# An antibody Fv against a Haladaptatus DUF7344 protein

The target is a DUF7344 domain-containing protein from Haladaptatus.

Target sequence: MGNDSEDILYEILLDTSLDDDVYRALSSTPRRYTLYTLLEWDRISLDELADVLTGWLYASEYRMATAEDREQLLAELQRQHIRMLRKSGLVDYDPREELLVKPEFSPSVTRLLHWALKNEYGN

Starting Fv, numbered sequentially along each of its heavy and light chains: VH: EVQLVQSGAEVKKPGSSVKVSCKASGYTYALEVSHWVRQAPGQGLEWIGEIFLYDGDTKYNQKFKDRATLTVDKSTSTAYMELSSLRSEDTAVYYCARLALSIFRPLEAVWGQGTLVTVSS VL: DIQMTQSPSSVSASVGDRVTITCKASQSISNWLAWYQQKPGKSPKLLIYKASNLASGVPSRFSDSGSGTDFTLTISSLQPEDFATYFCQQDLILPWTFGGGTKVEIK

Structure prediction before any mutation:
Amino acid sequence: MGNDSEDILYEILLDTSLDDDVYRALSSTPRRYTLYTLLEWDRISLDELADVLTGWLYASEYRMATAEDREQLLAELQRQHIRMLRKSGLVDYDPREELLVKPEFSPSVTRLLHWALKNEYGN
Amino acid sequence: EVQLVQSGAEVKKPGSSVKVSCKASGYTYALEVSHWVRQAPGQGLEWIGEIFLYDGDTKYNQKFKDRATLTVDKSTSTAYMELSSLRSEDTAVYYCARLALSIFRPLEAVWGQGTLVTVSS
Amino acid sequence: DIQMTQSPSSVSASVGDRVTITCKASQSISNWLAWYQQKPGKSPKLLIYKASNLASGVPSRFSDSGSGTDFTLTISSLQPEDFATYFCQQDLILPWTFGGGTKVEIK
């Protein structure tokens, strides 16, 4: 019966415990990189996150990020990305401290983030 | 720098079991997956299975599903592969491998040194 | 399972030669192909991942072309340390599957 060897992609795509909001959160490069940063550091201030993401996201364009690039990214984080990450349950956010904190991830989320991070290499 | 050190060579009789360990040292990553691959003498590479260190979740090649068991000890960053009901055709070098994934570092593929398992009567 | 068919099984070459090795997948694997080098008695070493990306520390004489089902590893100017066996591997779906290997030998 069945080909267990095909399961990793199917389990990621067919995992009924994953909310649509998780997939929406992962559709954005800044949101994915926010999650990768939290996997390494467990927590990060919004200000530090803006610095990290600006450096990483624009390095691939073979140019230096400008102050305008950072301000635009920070505005996008505040306006949109934090809300979407919170709604999906992938980030805890303290608006008073402006601090993002990694929650405990389920095995399904962990497998999805593993594949997503692996896919980032070579881009 | 991550290094993978495997347990030493083993000589086994048919019908017995072998358990190979694979200990990671150095910096480790939250999303590590330990893969197990074997290579019979003069032959190609054959994937046995994988295990996530974070939660112990496993996937197996169907060929080995009934005889292979993968486990982890998260506290020591050690993965284990046990193969039961050994036959002479199980004689091979058994490798563990990990992809070291981080946005802060280049991709590294890390393989252990291999563990020769010889099955003979 | 995705079968990986690798050719040739061996090649005799001299230092400085251009060597090409082909790998064909039984179905599309997009760009999820890796190449490994293995010397006798040693574990495999990653050369190329996601088809066209050199692993850290791998010389630029190694390159890959292709996508989908047909891939080619090229060594543009063979060096003495390049005499080894080379394997392709698909990493799109489990199980990992490997080509049968190509042994590059000194002529």

All structures and binding outcomes described here are computed, and none is measured.

## Round 1: heavy position 99

With heavy p.Leu99Trp, the Fv is predicted to bind about as well as the starting design. The leucine, in CDR-H3, rests against target Lys118, whereas tryptophan finds no lasting partner. Losing that contact costs little, which suggests that leucine contributes little beside this charged residue. The starting design is retained.

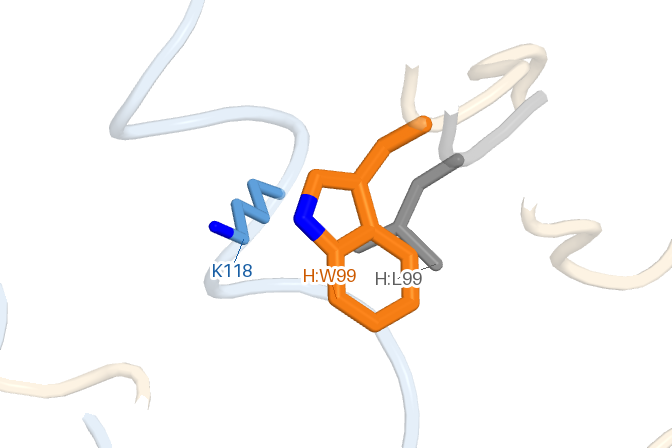
Heavy p.Leu99Trp beside target Lys118, with the old side chain in gray, the new one in orange and the target in blue. Here and below, any dashes link polar atoms that lie close in one sampled model; a bond that most other predictions lack is treated as absent in the text.

## Round 2: heavy positions 33, 54 and 99, light position 94

The combination heavy p.Val33Ile + heavy p.Tyr54Asp + heavy p.Leu99Glu + light p.Leu94Asn is predicted to bind better and becomes the best design so far.

Heavy Glu99 replaces a nonpolar contact with a salt bridge to target Lys118. In CDR-H1, heavy Ile33 lies against target His114, as valine does. In CDR-H2, heavy Asp54 gives up the tyrosine's hydrogen bond to target Glu104. Light Asn94, in CDR-L3, grazes target Arg111, where leucine has no stable contact. Elsewhere, heavy Ala30 gains packing and a backbone hydrogen bond with target Glu40, while heavy Leu31 leaves target Leu113. The new charge pair is a plausible source of the gain, but this round cannot apportion credit.

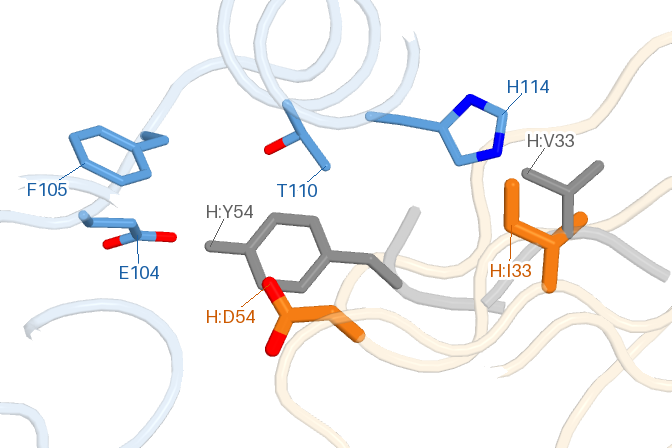
Heavy p.Tyr54Asp + heavy p.Val33Ile, with target Glu104, Phe105, Thr110 and His114.

## Round 3: heavy position 102

Heavy p.Ser102Trp is predicted to bind far worse than the best design so far and is dropped. This CDR-H3 serine hydrogen-bonds to target Glu40 and makes a backbone hydrogen bond with target Tyr121. The tryptophan cannot be placed reliably, so its contacts are unknown. The site probably suits a small polar group and lacks room for an indole ring.

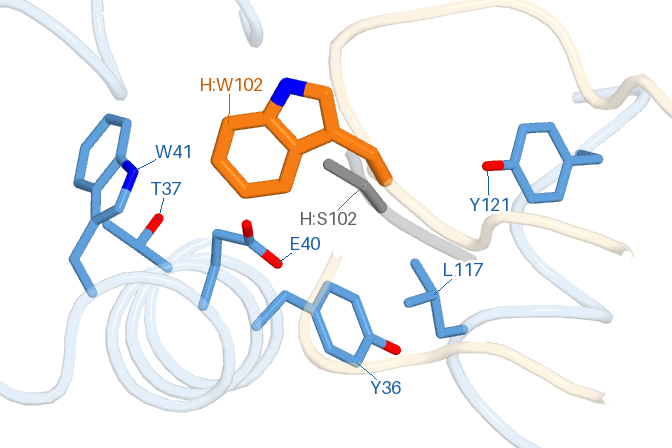
Heavy p.Ser102Trp among target Tyr36, Thr37, Glu40, Trp41, Leu117 and Tyr121.

## Round 4: heavy position 109

The change heavy p.Ala109Tyr yields a design predicted to bind better, and it is carried forward. Alanine at this CDR-H3 position makes no persistent contact, but the longer tyrosine reaches target Lys118 with a hydrogen bond. Heavy Glu99 also gains packing and a hydrogen bond with target His114, although heavy Ala30 loses its backbone bond to target Glu40. A fuller polar network around the target's histidine and lysine seems to outweigh that loss.

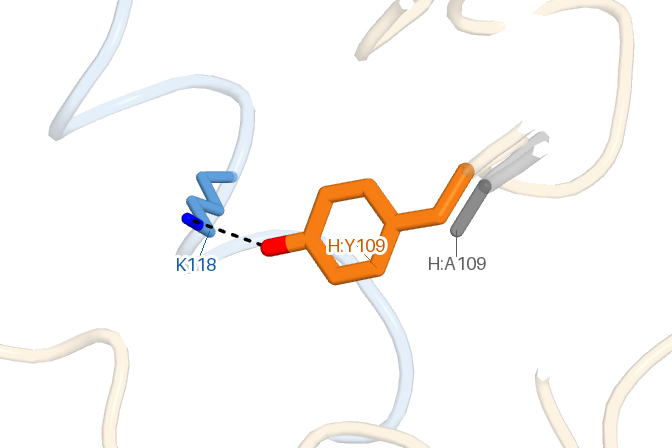
Heavy p.Ala109Tyr with target Lys118.

## Round 5: heavy position 55

Carrying heavy p.Asp55Tyr, the Fv is predicted to bind worse, so the aspartate stays. From CDR-H2, it only brushes target Pro107 and Thr110, while tyrosine settles against that threonine. The added packing does not explain the decline. One possibility is that negative charge is useful in a loop that faces target Arg111.

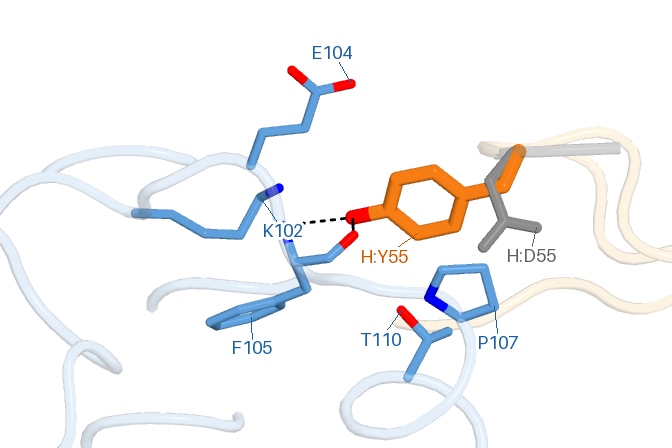
Heavy p.Asp55Tyr near target Lys102, Glu104, Phe105, Pro107 and Thr110.

## Round 6: heavy position 52

Heavy p.Phe52Trp is predicted to bind worse and is not kept. Either ring in this CDR-H2 position lies against target Thr110, Arg111 and His114. With tryptophan, however, heavy Asp57 loses its packing against target Pro107, as does heavy Glu99 against target His114. The larger ring may displace its neighbours without finding new partners of its own.

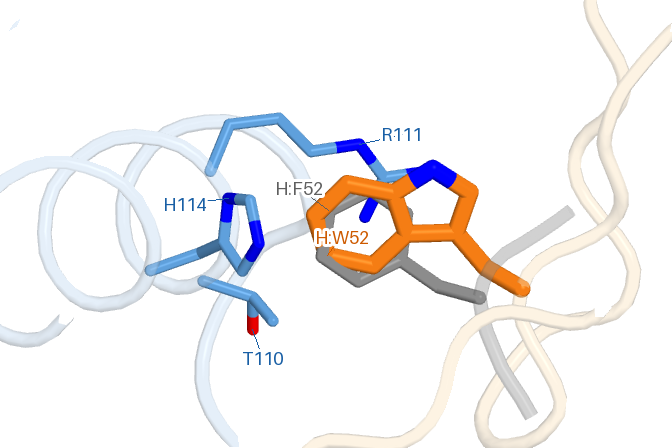
Heavy p.Phe52Trp with target Thr110, Arg111 and His114.

## Round 7: light position 30

Light p.Ser30Gly leaves predicted binding essentially unchanged. The CDR-L1 serine skims target Ser5, and glycine makes an equally faint contact with target Asp4. The hydroxyl appears to matter little here, near the target's amino terminus. The best design so far keeps its serine.

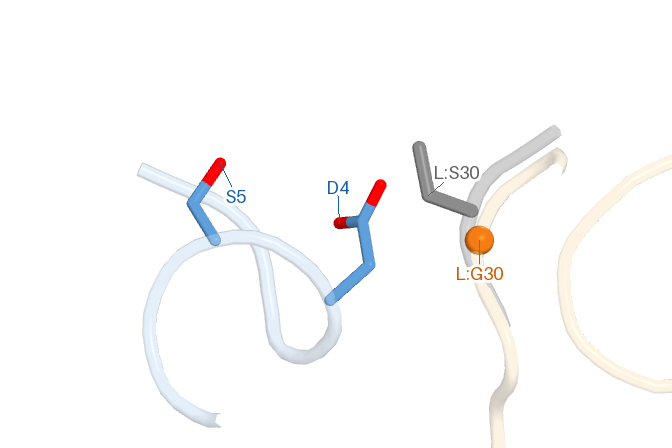
Light p.Ser30Gly near target Asp4 and Ser5.

## Round 8: heavy position 104

After heavy p.Phe104Trp, the design is predicted to bind about the same, and phenylalanine is retained. Both CDR-H3 rings meet target Glu40, Trp41, Val52 and Trp56. This largely hydrophobic patch seems to accept either aromatic residue, with no reward for extra size.

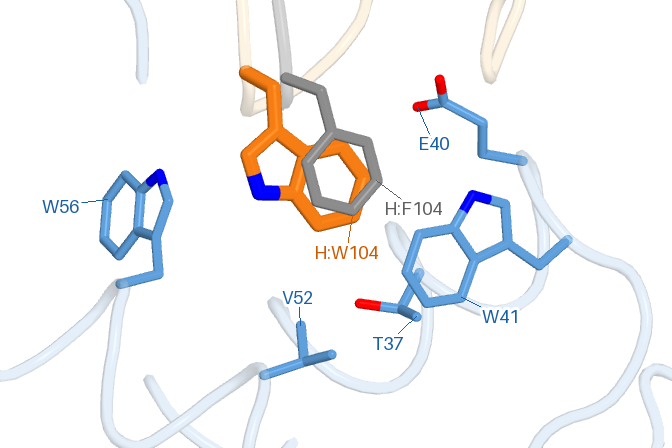
Heavy p.Phe104Trp among target Thr37, Glu40, Trp41, Val52 and Trp56.

## Round 9: heavy position 99

The reversion heavy p.Glu99Leu is predicted to bind far worse, so glutamate remains. Leucine still touches target His114 and Lys118, but can neither hydrogen-bond to the first nor form a salt bridge with the second. Heavy Ala30 also parts from target Glu40, while heavy Leu31 gains contact with target Leu117.

This isolates one change from round 2, albeit in a later design. With leucine and tryptophan comparable in round 1, the inference is that this position rewards complementary charge and hydrogen bonding over hydrophobic bulk.

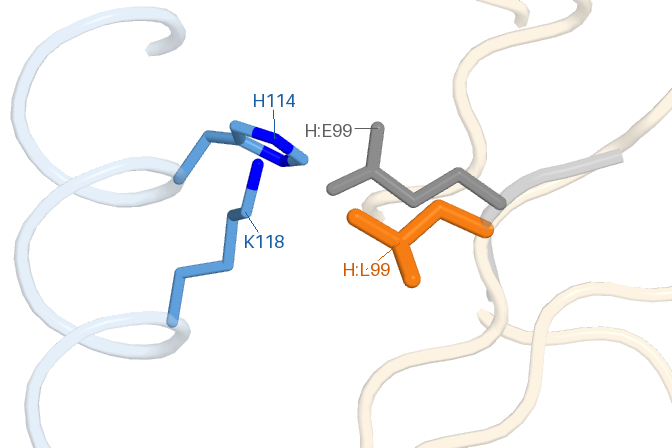
Heavy p.Glu99Leu with target His114 and Lys118.

## Round 10: heavy positions 30, 33, 52 and 99

Together, the heavy-chain changes p.Ala30Ser + p.Ile33Val + p.Phe52Tyr + p.Glu99Leu give an Fv predicted to bind far worse, and none is adopted. Where heavy Ala30 sits against target Leu39 and Glu40, serine only grazes the leucine. Heavy Val33 preserves contact with target His114, and heavy Tyr52 with target Thr110, Arg111 and His114. Heavy Leu99 loses the glutamate's polar bonds and merely leans on target Lys118. Round 9 suggests that this reversion could suffice for the decline, leaving the other changes' effects unresolved.

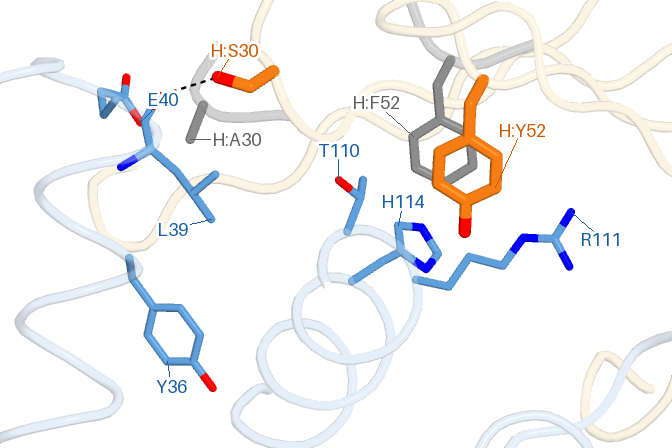
Heavy p.Phe52Tyr + heavy p.Ala30Ser, with target Tyr36, Leu39, Glu40, Thr110, Arg111 and His114.

## Round 11: heavy position 59

Predicted binding holds roughly level with heavy p.Lys59Ala, which is not carried forward. The CDR-H2 lysine lies along target Arg111, bringing like charges close together. Alanine removes the charge but also most of the contact, and the two effects may cancel. Light Lys50 gains packing against target Tyr121, with no evident net benefit.

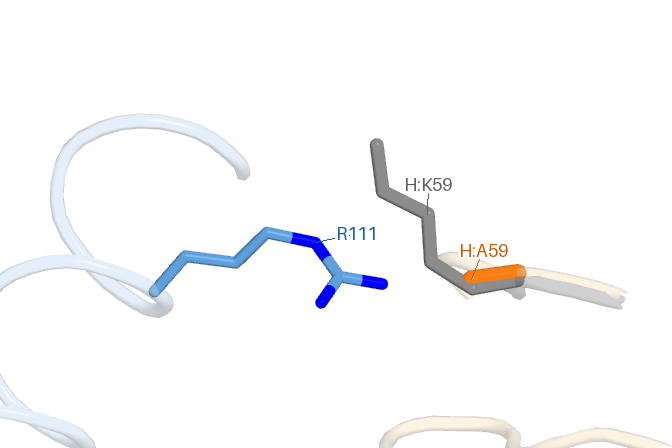
Heavy p.Lys59Ala beside target Arg111.

## Round 12: heavy position 100

With heavy p.Ala100Leu, the Fv is predicted to bind better and becomes the best design so far. Both side chains at this CDR-H3 position make only marginal contact with target Tyr121, so direct contact does not explain the gain. Elsewhere, heavy Tyr27 gains packing against target Glu40 and heavy Asp55 against target Pro107, while heavy Arg105 loses a salt bridge to target Glu40. Leucine may act indirectly, by adjusting how the loops sit.

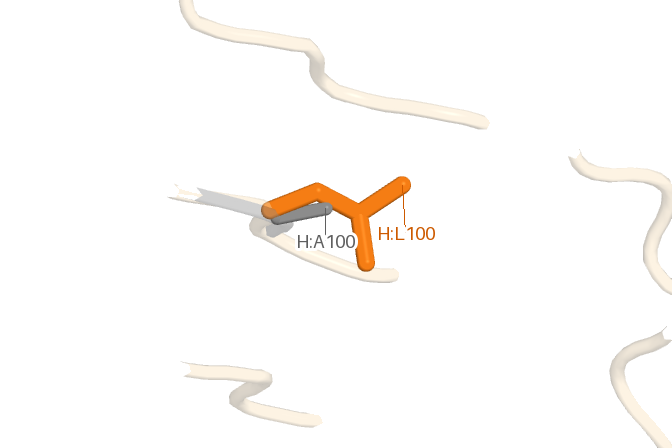
Heavy p.Ala100Leu, with no target residue near enough to be drawn.

## Round 13: light position 32

Light p.Trp32Tyr is predicted to bind about equally well, and tryptophan stays. The CDR-L1 indole covers target Lys118 and Asn119, whereas tyrosine keeps the lysine contact and hydrogen-bonds to the asparagine. Heavy Ile103 additionally meets target Leu117, and light Lys50 hydrogen-bonds to the backbone of target Lys118. These gains may simply offset the smaller ring surface.

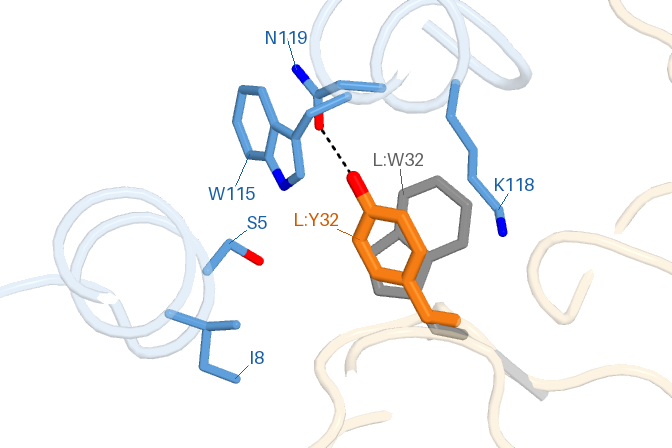
Light p.Trp32Tyr with target Ser5, Ile8, Trp115, Lys118 and Asn119.

## Round 14: heavy position 30

The variant heavy p.Ala30Ile is predicted to bind far worse and is set aside. Isoleucine contacts target Leu39 and Glu40 from CDR-H1, just as alanine does. Yet packing disappears between heavy Tyr27 and target Glu40, and between light Tyr49 and target Tyr121. The branched side chain may act as a wedge, shifting the fit of both chains.

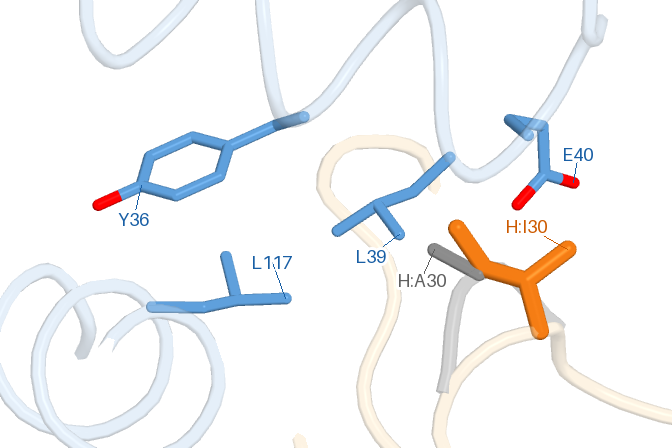
Heavy p.Ala30Ile among target Tyr36, Leu39, Glu40 and Leu117.

## The final design

The best design overall comes from round 12 and is predicted to bind far better than the start, with a confidently modelled interface. It carries heavy p.Val33Ile + p.Tyr54Asp + p.Leu99Glu + p.Ala100Leu + p.Ala109Tyr, together with light p.Leu94Asn.

Final sequence: VH: EVQLVQSGAEVKKPGSSVKVSCKASGYTYALEISHWVRQAPGQGLEWIGEIFLDDGDTKYNQKFKDRATLTVDKSTSTAYMELSSLRSEDTAVYYCARELLSIFRPLEYVWGQGTLVTVSS VL: DIQMTQSPSSVSASVGDRVTITCKASQSISNWLAWYQQKPGKSPKLLIYKASNLASGVPSRFSDSGSGTDFTLTISSLQPEDFATYFCQQDLINPWTFGGGTKVEIK

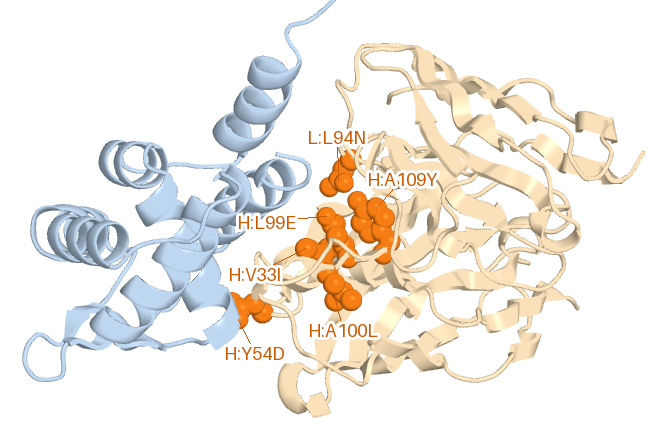
The final complex, with the target in pale blue, the Fv in pale orange and the side chains that differ from the start as orange spheres.

## What this target wants from a binder

The predictions favor acidic and hydrogen-bonding partners along the target helix bearing Arg111, His114 and Lys118. Heavy Glu99 has the clearest support, with heavy Tyr109 a helpful addition. Light Asp91 also pairs with target Lys118, and heavy Glu50 and Asp57 with target Arg111, though none of these is varied.

Around target Glu40, the predictions favor small residues: alanine at heavy 30 and serine at heavy 102. The hydrophobic patch containing target Trp41, Val52 and Trp56 takes phenylalanine or tryptophan at heavy 104. Heavy 52 fares better with phenylalanine than tryptophan, and heavy 100 with leucine than alanine, probably for indirect reasons.

For predicted binding, the things to avoid are leucine in place of heavy Glu99, bulky residues at heavy 30 and 102, tryptophan at heavy 52 and tyrosine in place of heavy Asp55.